Side-chain changes in a minibinder for a bacterial single-stranded DNA-binding protein

Target, the single-stranded DNA-binding protein: MAKNIENIKIENARIVFRNLSGKPDKFNSQGGKRSFSVVIEDPEFANELKREGWNIKQFNQSPDSDEEPAHFISVKVSYNNIPPHIYLCTSKNKTLLNEDTVGQLDYAEISNVDIVITPYQYEMNGRSGISAYVKTMYVTVVEDEFASKYEYDDLDDEEIPFV

Starting binder, a helical chain of 67 residues: HLPPEAREELKELYRRYMEKLRELEESGGSDEEFDLLDDDDFLDSFMKFLSRYMNFDEAIEFIRQLQ

The two are predicted to dock like this:
């Protein structure tokens, strides 16, 4: 087992299979687990991560296809220990999400993701490996045409007016 | 859309996954063991199954519709 496994840093990441709310579905039957997958676009990088012990999954296209295999990694979100820093980003705001609000990302139209993934090394029931967890993530969302204008007309840096 | 034999194969794949979860619960499996099962076994098996019938982007959409 590798002892010094560096974080994975990916700019402009493509994320798929979102379940940040942790609600049960056909792929998370118990519920309560928050996860998604990150596509690893560079096959050489994916193979490097495999050699380091990361659980890189591979999608082999059909035998009749010329398409290269796709690679992806399942990434977990956990607020049980050190909370990840996951931000919802717009043109004028950066909002730190928490356990109660991170689930909104399941429904967001995302334009960009920058992510830092941290390893968790485990050994359990004769199995060993690396689980991937979010350390930091910036999620930029598509806005309504006028959203940025009205976000700042009455507020200074997300302050809410009051009587 | 999947052919009929593929649909039967999919039902069997899901049945095996649910059986594994049941067995883990009956053996007193921990939350960490359940996490690892989801991470390794079913999604990977399901994507391998889909790769016989569709490309990656189609498989992603197929799964999104099931979620």

The site spans target strands bearing F59, F72, Y122 and M124, along with loops that include F17 and the stretch from D25 to Q30. Nothing here is measured in a laboratory: all structures and binding outcomes are model predictions. Each mutant is made from and compared with the parent sequence, meaning the best design so far.

Take F46Y + F56N first. Binder F46 in helix 2 rests on target F27, while binder F56 in helix 3 nestles among target V39, F59, A70 and F72. Would you expect the pair to loosen the binder's hold?

Result: Yes, the predicted hold loosens greatly. Y46 still meets target F27, but N56 leaves the hydrophobic cluster for hydrogen bonds with target Q61, E67 and E68. These may be poor compensation for a buried ring, though this mutant cannot separate the two changes.

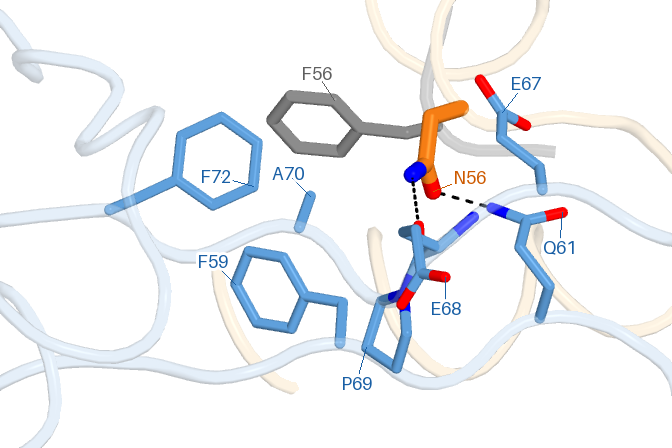
F56N near target F59, Q61, E67 and F72, with the old side chain gray, the new one orange and target residues blue. In every panel, a dashed line is a polar contact in that particular model; the description keeps to bonds found in a majority of the models.

F46H replaces only the binder ring that lies against target F27. Would it be a step backward?

Result: No, the prediction is more like standing still. H46 keeps the contact, suggesting that a smaller, more polar ring suffices here.

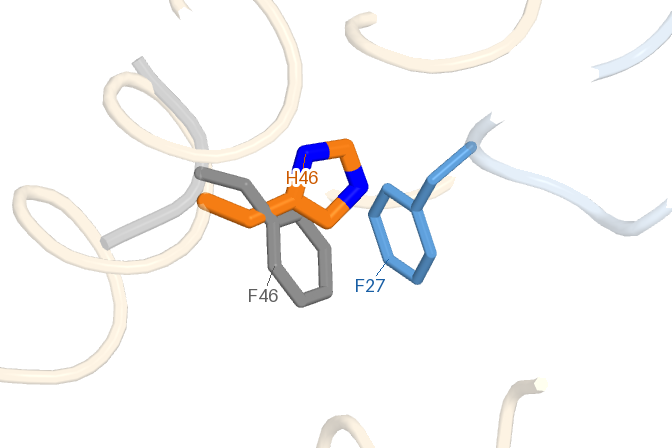
F46H beside target F27.

In helix 2, binder E33 touches target M124 and hydrogen-bonds to N125, and binder D39 makes a backbone hydrogen bond to target K57. If the binder carried E33L + D39Y, would its binding get stronger?

Result: Yes, it is predicted to get stronger, and this mutant becomes the parent sequence. The binder repositions, setting L33 against target Y120 and Y122, and Y39 against target F27. Exchanging two acids for groups that can cover aromatic surfaces plausibly helps, but their shares are unknown.

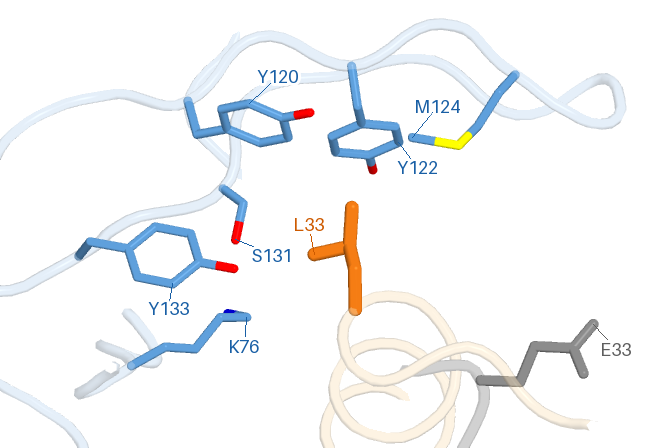
E33L near target Y120, Y122 and M124, with the old binder overlaid on the new pose.

Binder Y14 in helix 1 leans on target K26 and hydrogen-bonds to its backbone, while binder S51 in helix 2 touches target F59. Does the binder bind better with Y14F + S51A?

Result: No, predicted binding is about the same. F14 lacks the hydrogen bond but touches target K26 and F27, and A51 still meets target F59. Neither hydroxyl seems essential.

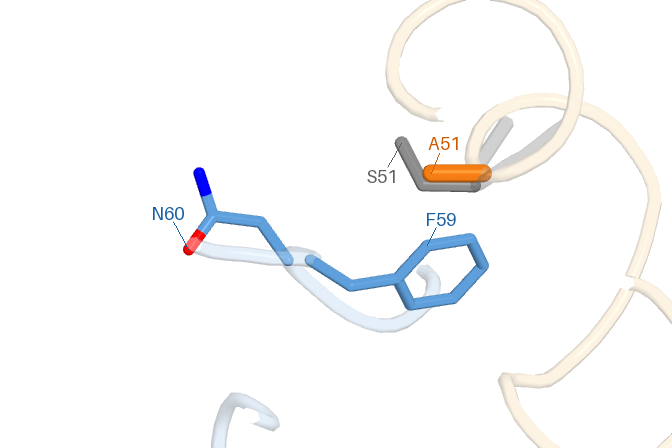
S51A beside target F59 and N60.

Binder L66, late in helix 3, contacts target F27. Answer with up, down or flat: how does L66F affect binding?

Result: Flat, in the prediction. F66 touches target K26 as well as F27 and forms a backbone hydrogen bond to K26. The extra contact brings no evident gain, perhaps because leucine already serves this spot adequately.

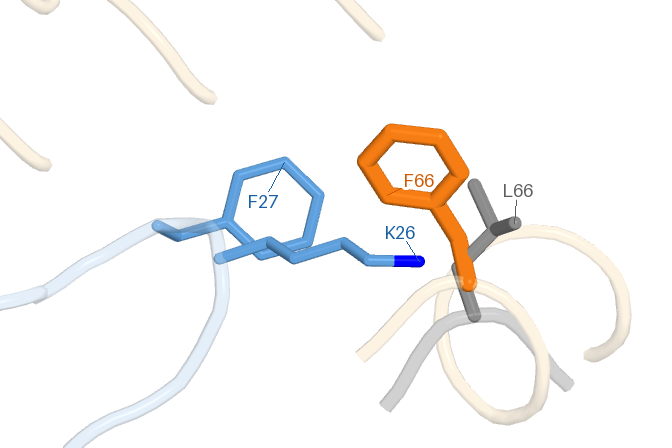
L66F beside target K26 and F27.

Y14F alone removes the binder hydroxyl that bonds to the backbone of target K26. Evaluate it: better binder, worse binder or equivalent?

Result: Equivalent, as modelled. The ring again lies against target K26 and F27, so the hydrogen bond appears dispensable even without S51A.

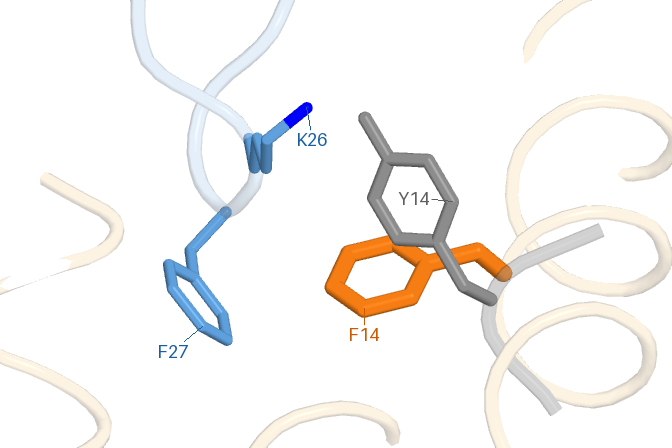
Y14F beside target K26 and F27.

Binder E25 in helix 1 only brushes target Q30, and binder Y39 sits against target F27. Would you expect E25P + Y39G to loosen the hold?

Result: Yes, the computed hold loosens. Neither new residue keeps a lasting target contact, the binder shifts, and its L33 leaves target Y120. Losing the ring could be responsible, but proline and glycine can also each destabilize a helix.

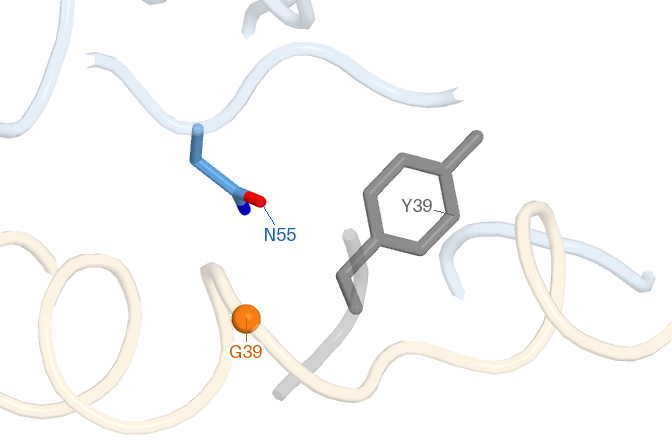
Y39G near target N55, with the old binder overlaid on the new pose.

Binder I60 in helix 3 fits against target V16 and F17. Would I60F be a step backward?

Result: Yes, predicted binding worsens sharply. F60 touches the same residues, so the contacts do not explain the drop. A rigid ring may simply suit this space less well than compact, branched isoleucine.

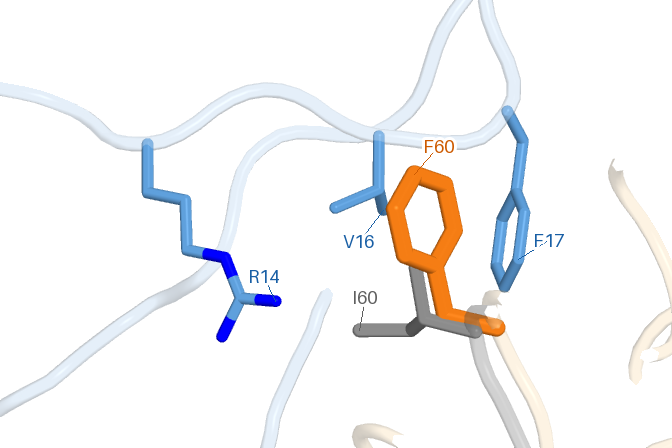
I60F beside target R14, V16 and F17.

Y39K puts a flexible, positive side chain in place of the binder tyrosine on target F27. If the binder carried it, would binding get stronger?

Result: No, it is predicted to weaken instead. K39 merely grazes target N55 and S128. The binder moves, and its Y14 and Y17 lose contacts with target K26 and F27, respectively. Together with the glycine mutant, this suggests that Y39 helps seat the binder on that loop.

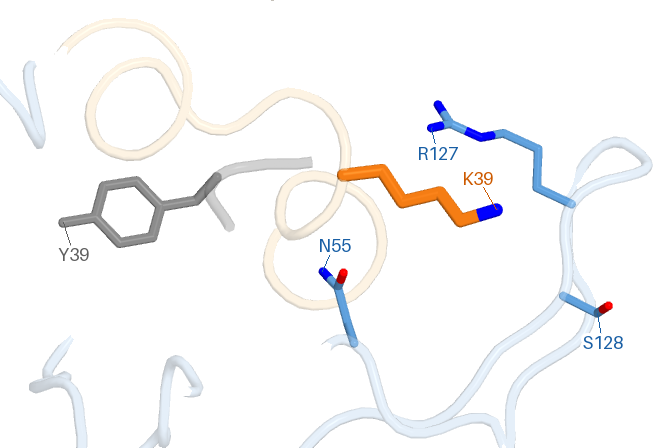
Y39K near target N55, R127 and S128, with the old binder overlaid on the new pose.

Return to binder S51, the small residue against target F59. Does the binder bind better with S51Y?

Result: No, predicted binding is far worse. Y51 reaches target N60 as well as F59. Since alanine is tolerated, the likely problem is too much bulk where the helix approaches the target closely.

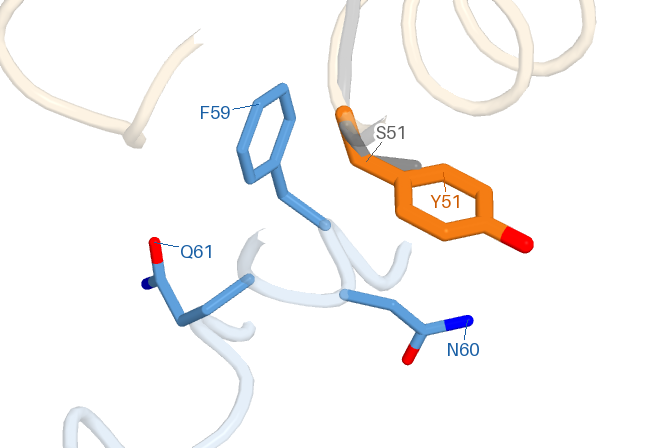
S51Y beside target F59, N60 and Q61.

F56G removes the binder ring lodged among target V39, F59, A70 and F72. Up, down or flat: how does binding respond?

Result: Down, and steeply, in the model. G56 retains only a backbone hydrogen bond to target Q61. This lone change points to the ring as an anchor, and its loss could also account for the earlier mutant containing F56N.

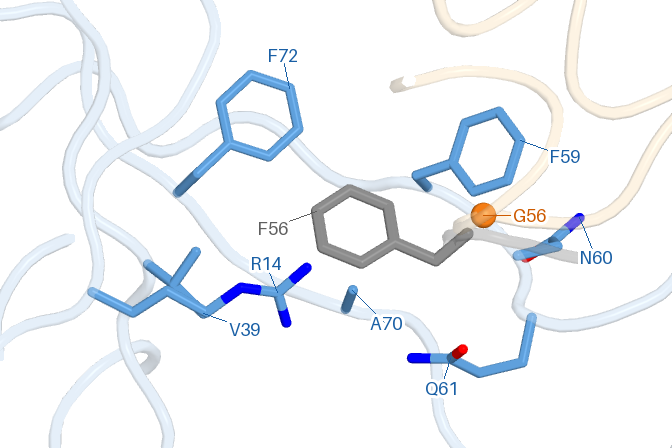
F56G near target V39, F59, Q61, A70 and F72.

Binder R16 in helix 1 has no consistent target partner, and binder L66 touches target F27. Evaluate R16E + L66F: better, worse or equivalent?

Result: Equivalent, by prediction. F66 repeats its contacts with target K26 and F27, while E16 stays out of the interface, which probably explains why reversing its charge matters little.

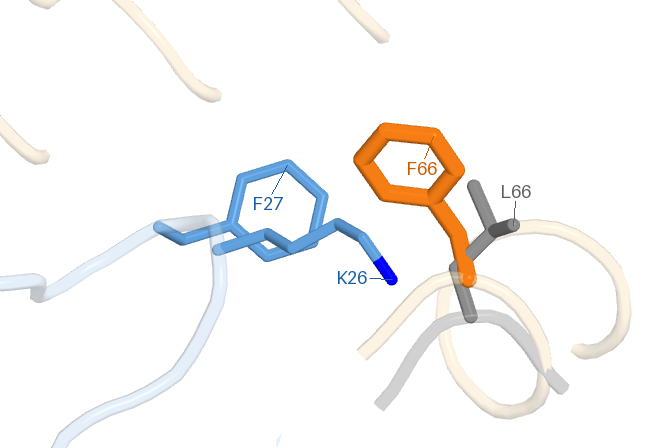
L66F with target K26 and F27.

Binder D44 in helix 2 lies against target K57, and binder Y14 against target K26. Would you expect Y14F + D44A to loosen the hold?

Result: No, the predicted hold is essentially unchanged. F14 behaves as before, and A44 still touches target K57. Despite the neighboring lysine, a negative charge seems unnecessary at position 44.

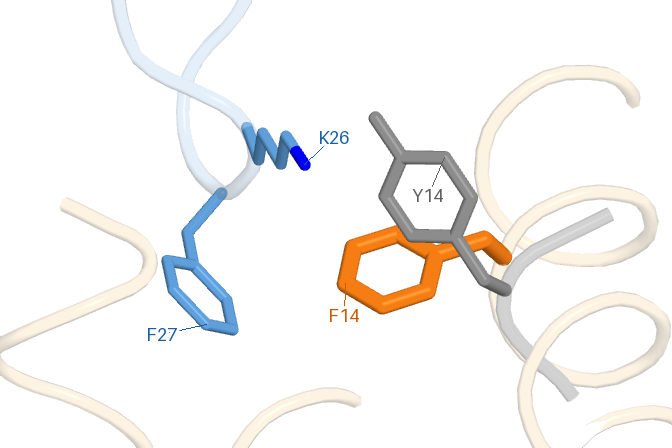
Y14F with target K26 and F27.

In helix 2, binder E32 touches target K33 and hydrogen-bonds to N80, while binder L37 rests on target Y122 and R127. Would E32Y + L37Y be a step backward?

Result: Yes, modelled binding worsens. Y32 meets target M124, but Y37 makes only glancing contact with target R127. The binder shifts, pulling its L33 off target Y120 and Y122. Either tyrosine, or both, may disturb the fit on this patch.

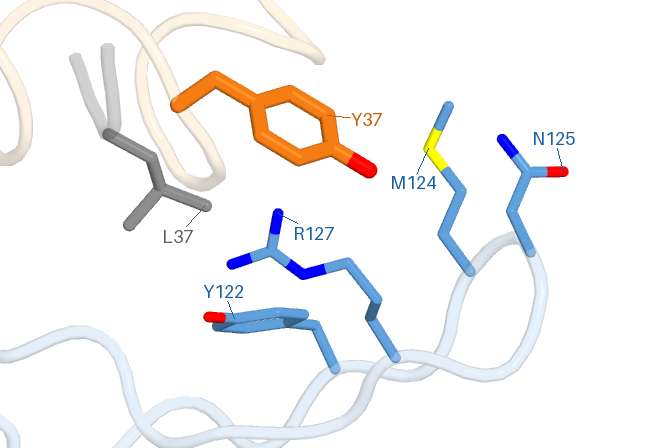
L37Y near target Y122, M124 and R127, with the old binder overlaid on the new pose.

Binder F34 in helix 2 contacts target Y122, M124 and R127. If the binder carried F34M, would binding get stronger?

Result: No, binding is expected to stay about the same. M34 keeps only the contact with target M124, so a flexible hydrophobic side chain appears sufficient.

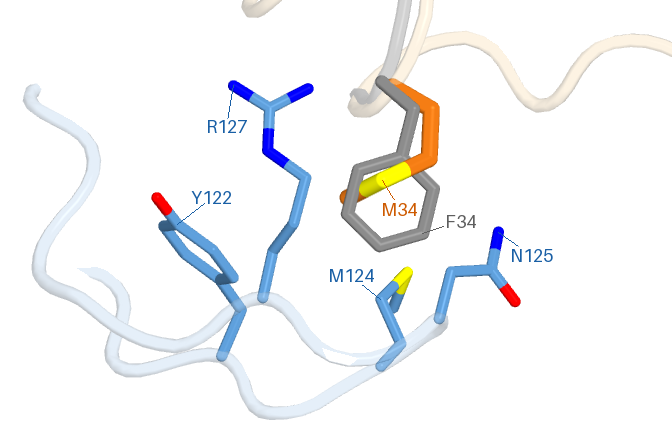
F34M near target Y122, M124 and R127.

Binder L50 in helix 2 has only faint contact with target F59. Does the binder bind better with L50E?

Result: No, the prediction is much worse. E50 presses against target F59, while binder L43 loses target F17. Binder D40 also loses a salt bridge to target K76, although binder D44 gains one to target K57. Placing a charge against a nonpolar ring is probably costly, and leucine may also support the binder's own core.

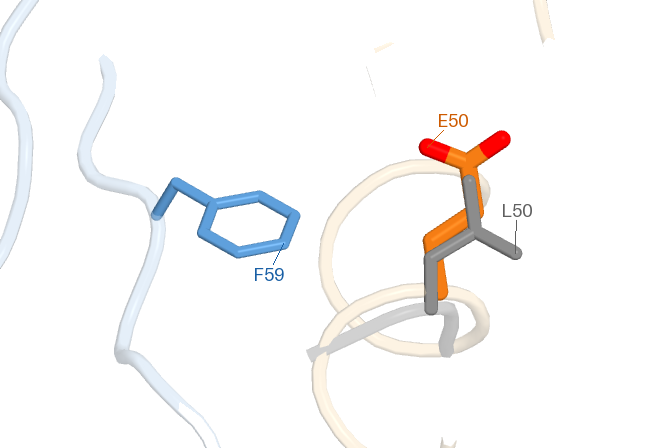
L50E beside target F59.

Binder N55, in the loop before helix 3, skims target F59 and Q61. Is binding up, down or flat with N55Q?

Result: Flat, as computed. The longer amide also approaches target S62, S65 and E67, but all its contacts are light, apparently too light to matter.

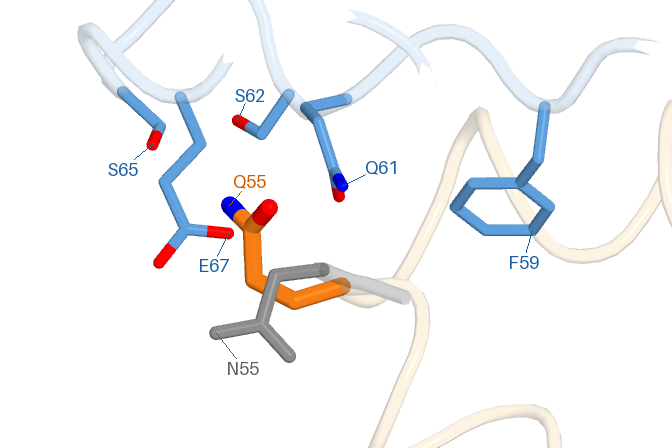
N55Q near target F59, Q61, S62, S65 and E67.

Binder M18 in helix 1 makes marginal contact with target K26 and S29. Evaluate M18H: better binder, worse binder or equivalent?

Result: A much better binder, by prediction, and the new parent sequence. H18 settles against target S29 and hydrogen-bonds to both its side chain and backbone. Binder Y17 trades its bond to the backbone of target F27 for one to N28, and binder L21 meets target Q30. Histidine offers hydrogen bonds that methionine largely cannot, which likely secures helix 1 along this polar loop.

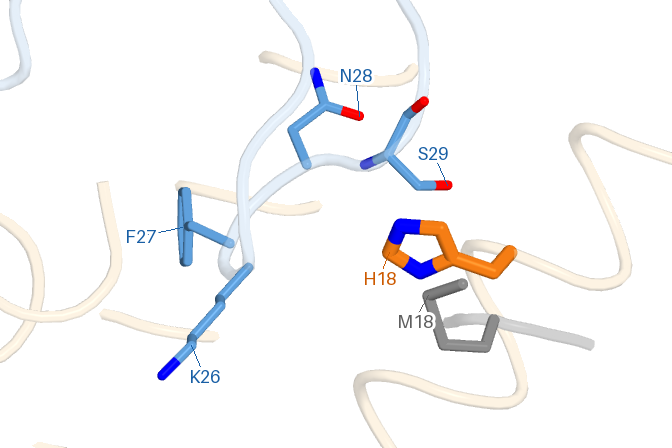
M18H beside target K26, F27, N28 and S29.

In this parent sequence, binder E25 has no stable target contact, and binder D44 touches target K57. Would you expect E25R + D44G to loosen the hold?

Result: Yes, the predicted hold loosens greatly. R25 reaches target Q30, while G44 loses contact with the target. Binder Y17 and L21 give up target N28 and Q30, respectively. Arginine may displace the loop contacts, or glycine may weaken helix 2 where alanine was tolerated; the two effects cannot be separated.

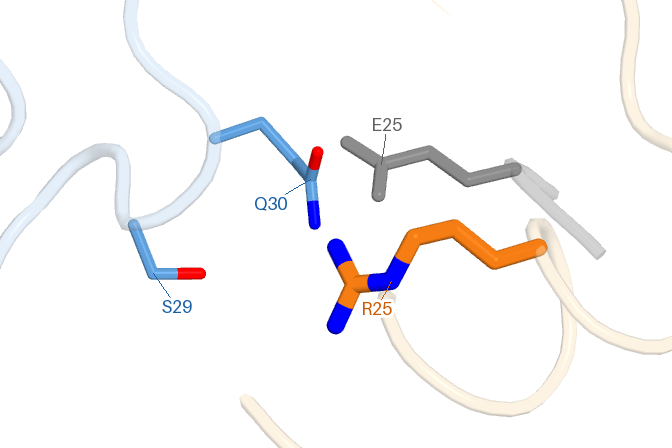
E25R beside target S29 and Q30.

The best design overall carries M18H + E33L + D39Y. It is predicted to bind far better than the starting binder, and its interface is modelled with confidence.

Final binder: HLPPEAREELKELYRRYHEKLRELEESGGSDELFDLLDYDDFLDSFMKFLSRYMNFDEAIEFIRQLQ

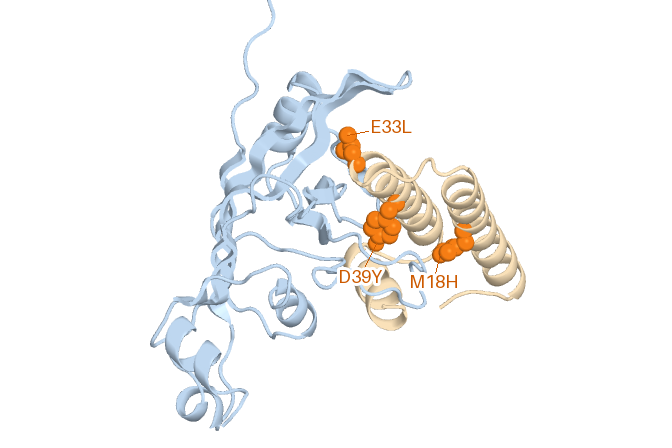
The final complex, with the target pale blue, the binder pale orange and side chains that differ from the start shown as orange spheres.

For this target, the predictions favor a closely fitted hydrophobic center. Binder F56 fills the cluster of target V39, F59, A70 and F72, and binder I60 fits against target V16 and F17. Binder L43, M47 and I63 add nonpolar contacts, though they are not varied here. Beside target F59, binder position 50 does better with leucine than with an acid, and position 51 with a small residue such as serine or alanine.

Around that center, the predictions favor binder Y39 on target F27, the accompanying binder L33 on target Y120 and Y122, and a hydrogen-bonding histidine at binder position 18 for target S29. Binder positions 14, 16, 34, 46, 55 and 66 accept the substitutions tried without predicted gain, and position 44 accepts alanine.

The changes to avoid, on these predictions, are removing the binder's ring at 39 or 56, introducing a ring at 51 or 60, and putting a negative charge at 50. E32Y + L37Y and the pairs that place glycine in helix 2 are also disfavored, though only as combinations. Additional contacts alone do not make a better predicted binder; the side chain's size and polarity need to suit the surface it meets.